The target is a DUF4783 domain-containing protein from Echinicola.

Target sequence: MILMGSSVWAQHDDSKEIAISIKAGSSKDLAAFFDRNVELSINGNEGDYSKNQAELVMRDFFKKFAPSDFEIVHRGTSGNQIEYFIGTYDSAGTKFRILIKCKKDSGGCSIYALDITKE

Starting nanobody, numbered sequentially along its chain: EVQLVESGGGLVQPGGSLRLSCAASGFTGPIVLMAWYRQAPGKGRELVAGIFNSGSTFYADSVKGRFTISRDNAKNTLYLQMNSLRPEDTAVYYCAADPDDDSTYRIFAHWGQGTLVTVSS

The predicted pose of the binder on its target:
Amino acid sequence: MILMGSSVWAQHDDSKEIAISIKAGSSKDLAAFFDRNVELSINGNEGDYSKNQAELVMRDFFKKFAPSDFEIVHRGTSGNQIEYFIGTYDSAGTKFRILIKCKKDSGGCSIYALDITKE
Amino acid sequence: EVQLVESGGGLVQPGGSLRLSCAASGFTGPIVLMAWYRQAPGKGRELVAGIFNSGSTFYADSVKGRFTISRDNAKNTLYLQMNSLRPEDTAVYYCAADPDDDSTYRIFAHWGQGTLVTVSS
């Protein structure tokens, strides 16, 4: 498949790339979507992280709970600026719900908030 | 000043029902997403259910089929109908809300103070 590259005018669906990154357990690929600062909560343990720190937190999460599957099941928008993704995450039968919030701009989605809750 | 005020909590026996309300005030525009969270003693806050201004809803697996989230956009009021309550539903329930012009860049821009639900014999 030919990627459209860094087409400035393409409003592409970042949800697919975000989902692929999470399914792969790739904190590096996921962190490519992080904003400069991210509020990240795992089971109610909240923190404000730089992009690099959030990548490390997610690396630890993926190491402890390697993904068996991930699926975005709901999405919403706030005008053209903020996009919400709600996903279900499975790690060998341990299930989590993930809320992802990003700011949209011409280059795509910048994730600024991530809420991971064990179900 | 934005405020979220929960009400409707109380003591109920297993199998009973409660309806929670959250009155939102001070928002200058639409509220894009409203949600209920709950926090049991000694545990982290967990998402229970959410509803977008479009009416689209999502639920935690533990409450599907028992709880119904709804909102009245004209009144900026969020509801949670809780049926078939179980002891594990015991928690402080929090209302959370995001406006369409959020500048806080938090998981939710605004949180209520909580209302206690106790499910016990």

Every structure and binding effect described here is a computed prediction rather than a measurement.

## Trial 1

Binder S56 grazes target H74, and binder D102 forms a salt bridge with target K101. What does S56->T + D102->I do?

Prediction: The pair is predicted to be harmful, so the starting design remains the incumbent, the best so far. T56 has no stable contact, while I102 rests against target Q81, I82 and K103. That packing may not repay the lost salt bridge, though either change could be responsible.

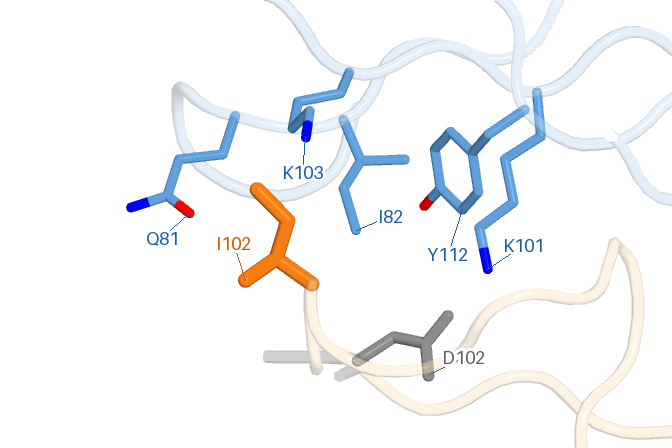
D102->I near target Q81, I82, K101 and K103, with the old side chain gray, the new one orange and target residues blue. Throughout, dashed lines are the polar contacts of just the one model drawn; the text goes by what most predictions agree on, which may be fewer bonds.

## Trial 2

What if D102->P alone replaces the aspartate paired with target K101?

Prediction: This is predicted to be harmful. Proline meets target Q81 and I82, but the salt bridge goes, and binder I107 loses target E39. Stiffening the CDR3 loop here may displace neighboring residues.

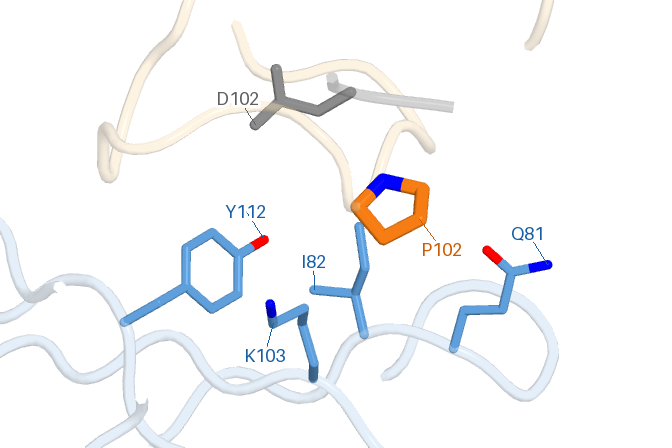
D102->P near target Q81 and I82, with the old binder laid onto the new pose.

## Trial 3

Binder I107 lies against target E39, S41 and D115, and its backbone hydrogen-bonds to target E39 and K101. How does I107->N fare?

Prediction: The change is predicted to be very harmful. No reliable binding arrangement emerges. Polar asparagine probably cannot supply the hydrophobic packing that seats this stretch of backbone.

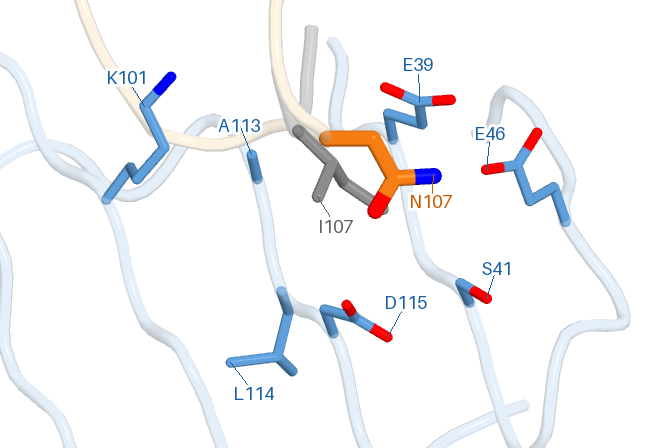
I107->N laid onto the earlier pose, near target E39, S41, K101 and D115.

## Trial 4

In CDR1, V32 sits against target S78 and Y84. What follows from V32->M?

Prediction: Methionine is predicted to be very harmful, leaving the binder's placement uncertain. Its longer side chain may not fit the space valine occupies.

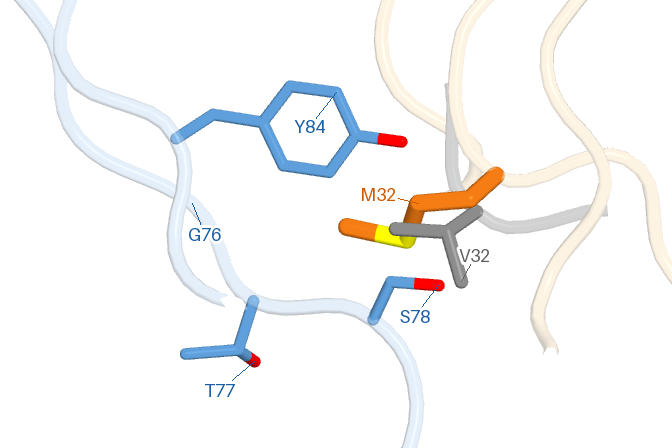
V32->M beside target S78 and Y84.

## Trial 5

In CDR2, the T57 backbone hydrogen-bonds to target H74, and F58 contacts target H74 and I86. What about T57->N + F58->I?

Prediction: Together they are predicted to be very harmful, and the complex cannot be modelled confidently. Losing the flat aromatic ring is a plausible cause, but the changes are not separated.

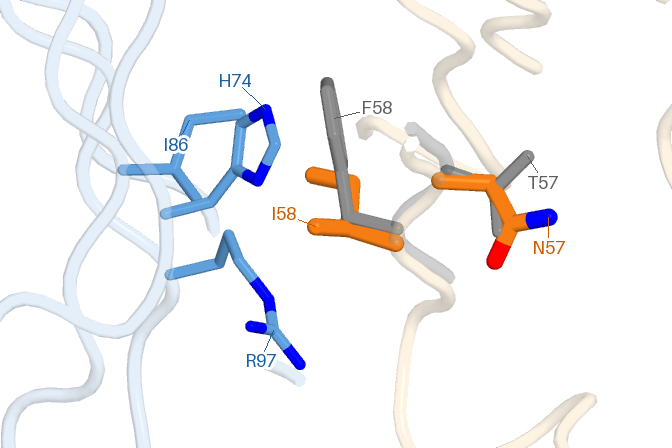
T57->N + F58->I near target H74, I86 and R97.

## Trial 6

Binder D102 pairs with target K101. Binder R106 forms salt bridges with target E39 and D48 and a backbone hydrogen bond to target K101. What does D102->Y + R106->I bring?

Prediction: This combination is predicted to be very harmful, with no dependable pose. Removing complementary charges from CDR3 at both positions probably costs too much.

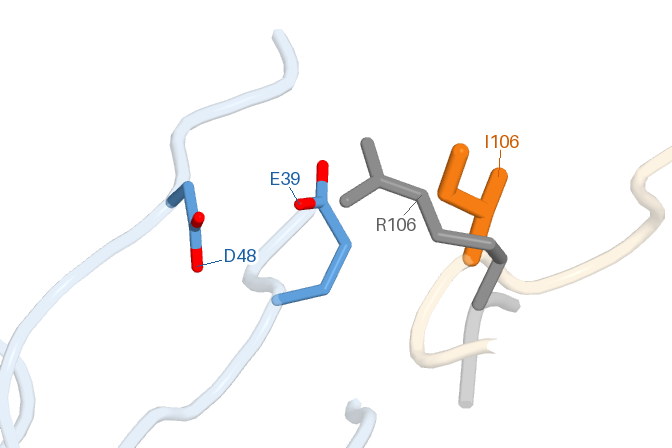
R106->I beside target E39 and D48.

## Trial 7

Binder S56 only brushes target H74. Does S56->D matter?

Prediction: It is predicted to be helpful and joins the incumbent. D56 still only brushes the histidine, and binder I107 loses target S41, so the contacts do not explain the gain.

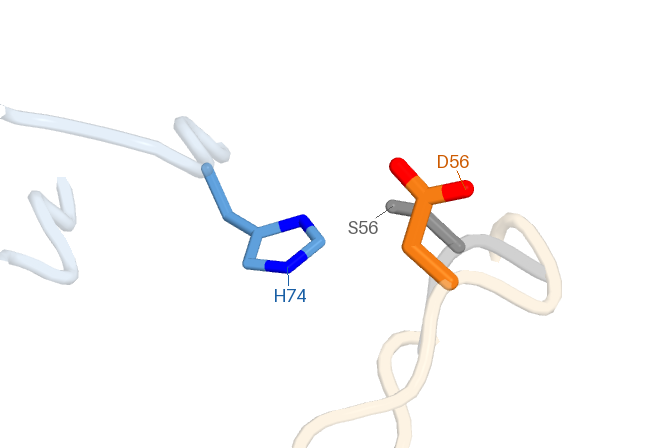
S56->D beside target H74.

## Trial 8

Binder R106 bridges to target E39 and D48. How does R106->K, which keeps the positive charge, compare?

Prediction: On its own, lysine is predicted to be harmful. It keeps the bridge to target D48 and still touches target E39, but no longer forms a salt bridge there. In this setting, arginine's broader charged group may span the acids better.

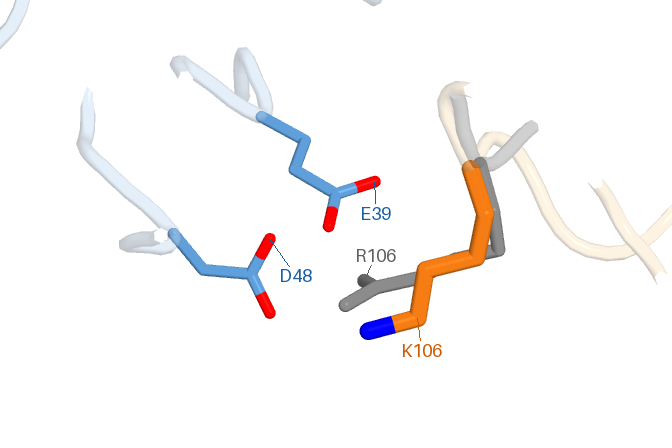
R106->K beside target E39 and D48.

## Trial 9

With D56 in place, binder D102 only skims target S78, I82 and K101. What does D102->P do now?

Prediction: Again it is predicted to be harmful. P102 contacts target Q81, I82 and K103, but binder D98 stops packing against target Y84 and binder D100 loses its hydrogen bond to target G79. These losses along the loop may outweigh the local gain.

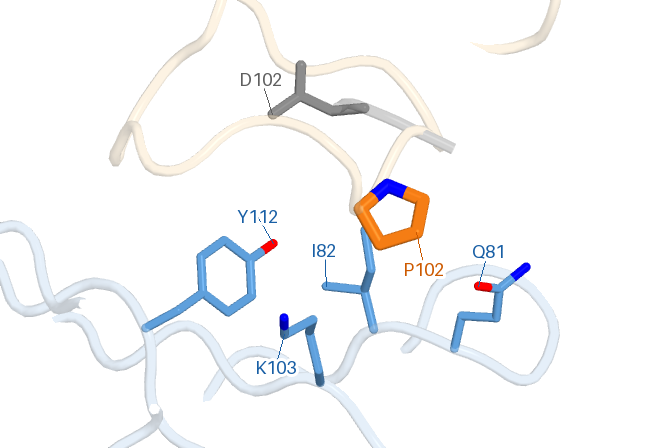
D102->P near target Q81, I82 and K103, with the old binder laid onto the new pose.

## Trial 10

In CDR2, F52 nestles against target G76, Y84 and I86. What happens when F52->Y adds a hydroxyl?

Prediction: The addition is predicted to be very harmful, and no convincing complex results. This largely nonpolar patch may offer the hydroxyl neither room nor a hydrogen-bond partner.

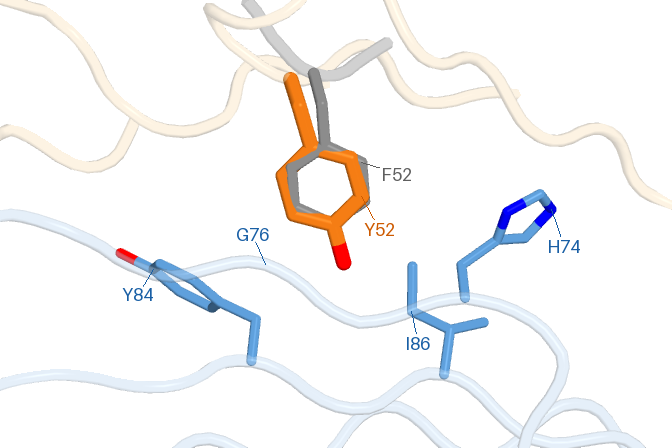
F52->Y among target H74, G76, Y84 and I86.

## Trial 11

Binder D56 makes only glancing contact with target H74. What comes of D56->F?

Prediction: Phenylalanine is predicted to be harmful. It does lie against the histidine, while binder F108 loses target L99. Since aspartate also outperforms serine, this position may value negative charge above contact area.

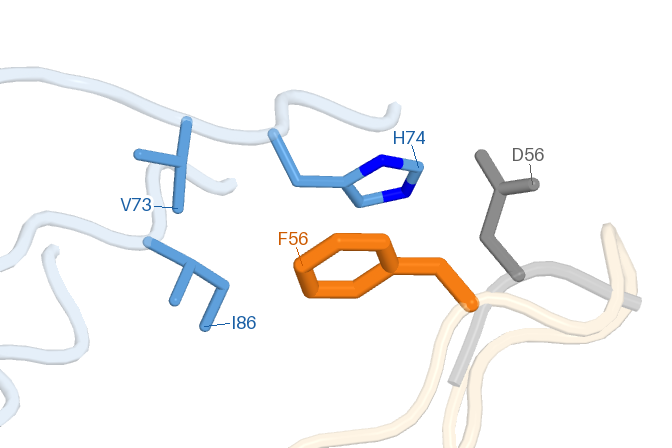
D56->F near target V73, H74 and I86.

## Trial 12

Binder Y105 leans on target K103 and Y112, while binder R106 pairs with target E39 and D48. How does Y105->R + R106->K fare?

Prediction: The pair is predicted to be helpful, and both changes are carried forward. R105 retains contact with target Y112 and adds a salt bridge to target D35. K106 now bridges to target E46. Because R106->K alone sets the same incumbent back, the benefit probably comes from R105 reaching another acid, perhaps in cooperation with the lysine.

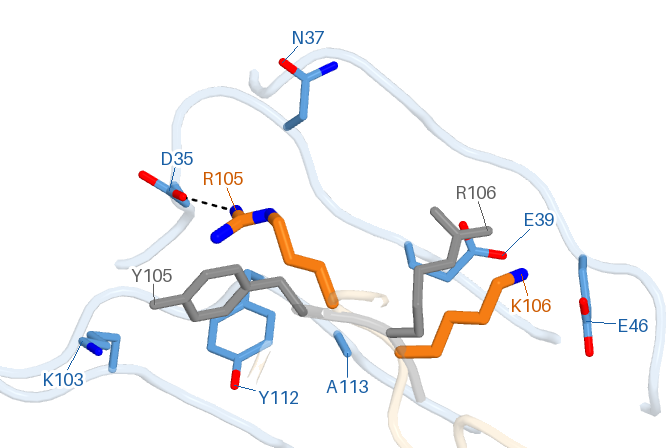
Y105->R + R106->K near target D35, E39, E46 and Y112.

## Trial 13

Binder T57 now scarcely reaches target H74, and binder D102 rests against target I82 and Y112. What does T57->A + D102->P do?

Prediction: These changes are predicted to be helpful, and both enter the incumbent. A57 stays marginal, while P102 meets target N80 and I82. Hydrogen bonds appear from binder D56 to target H74, and from binder D100 to the backbone of target G79 and N80. Proline is unfavorable in earlier trials, so it may suit only the loop carrying R105 and K106, or A57 may supply the gain.

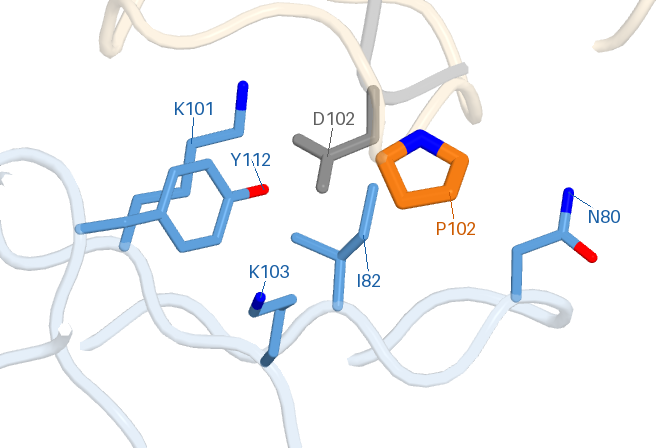
D102->P near target N80, I82 and Y112.

## Trial 14

Binder F52 covers target R75, G76, Y84 and I86, and binder D100 hydrogen-bonds to target S78, G79 and N80. What about F52->Y + D100->T?

Prediction: The pair is predicted to be very harmful, with no trustworthy placement. Tyrosine alone has a similar effect in trial 10, so this says little about threonine.

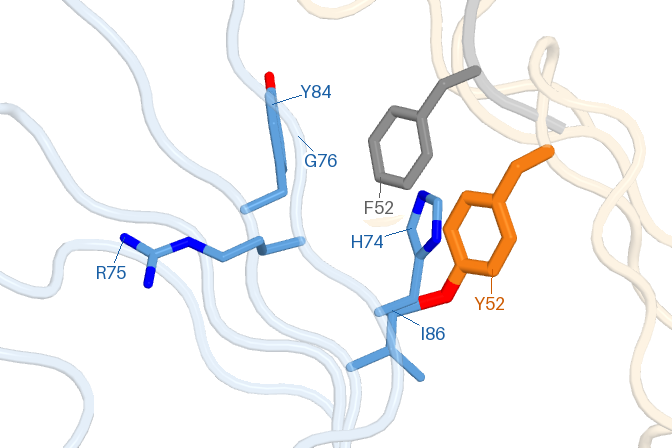
F52->Y among target R75, G76, Y84 and I86.

## Trial 15

Binder V32 touches target S78 and Y84, and binder R105 engages target D35, N37 and Y112. What results from V32->L + R105->L?

Prediction: Together the leucines are predicted to be very harmful, and the binding geometry becomes uncertain. Crowding at position 32, loss of the salt bridge at 105, or both could explain it.

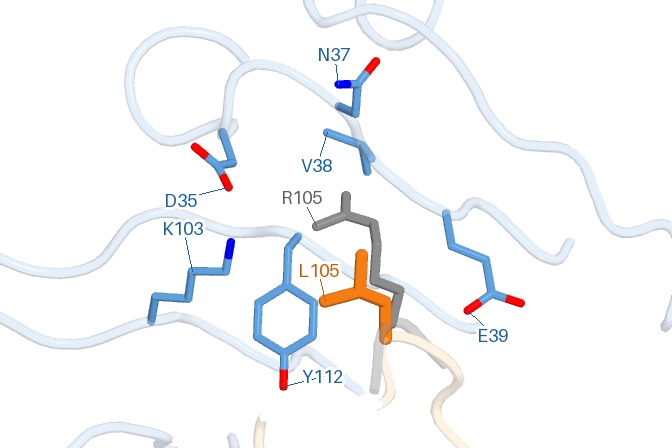
R105->L near target D35, N37 and Y112.

## Trial 16

Binder N53 has no lasting target contact, while binder P102 sits against target N80 and I82. How does N53->D + P102->G turn out?

Prediction: It is predicted to be very harmful. D53 finds no steady partner, G102 only grazes target I82, and binder D100 loses its hold on target N80. Flexible glycine may loosen the loop, although the new charge at 53 could also contribute.

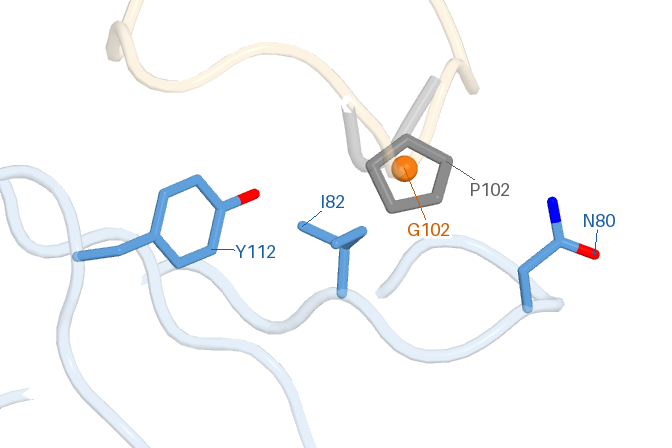
P102->G near target N80, I82 and Y112.

## Trial 17

Binder F52 contacts target R75, G76, Y84 and I86, and binder F58 lies on target H74 and I86. What does F52->S + F58->M do?

Prediction: Replacing both rings is predicted to be very harmful, and the binder cannot be placed reliably. Small serine and flexible methionine probably cover these target strands poorly, though their separate effects are unknown.

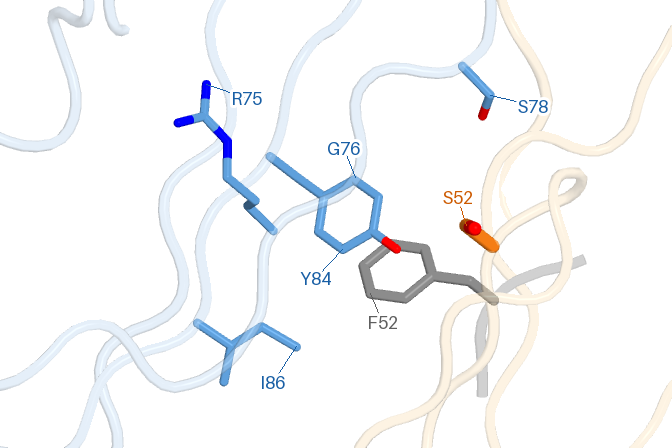
F52->S near target R75, G76, Y84 and I86.

## What the predictions favor

The best design comes from trial 13 and carries S56->D + T57->A + D102->P + Y105->R + R106->K. It is predicted to bind far better than the start, with a confidently modelled interface.

Final sequence: EVQLVESGGGLVQPGGSLRLSCAASGFTGPIVLMAWYRQAPGKGRELVAGIFNSGDAFYADSVKGRFTISRDNAKNTLYLQMNSLRPEDTAVYYCAADPDDPSTRKIFAHWGQGTLVTVSS

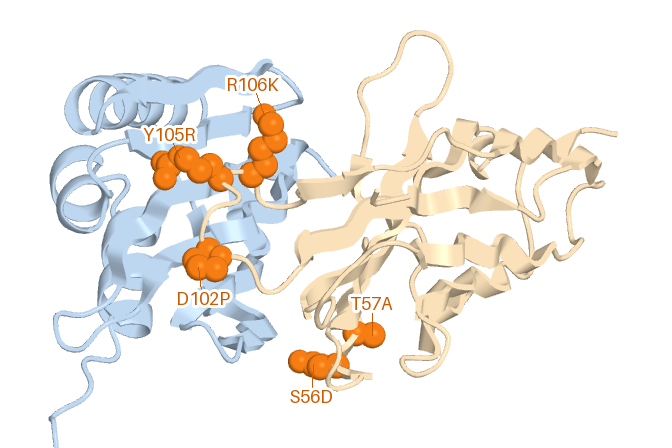
The final complex, with the target pale blue, the binder pale orange and side chains that differ from the start as orange spheres.

The predictions favor keeping the binder's hydrophobic contacts: compact V32 against target S78 and Y84, phenylalanines at 52 and 58 over target H74, G76, Y84 and I86, and I107 and F108 against target L99.

Around these, they favor matched polar groups. Binder aspartates at 56, 98 and 100 engage target H74, K101 and the stretch from S78 to N80, respectively. Positive side chains at binder 105 and 106 face target D35, E39 and E46. Proline at binder 102 fits against target N80 and I82, but is favored only in the design that also carries A57, R105 and K106.

On the binder, the predictions argue against a longer side chain at 32, a hydroxyl on the ring at 52, an aromatic at 56 and a polar residue at 107. Less directly, paired changes warn against removing the ring at 58 or the positive charges at 105 and 106.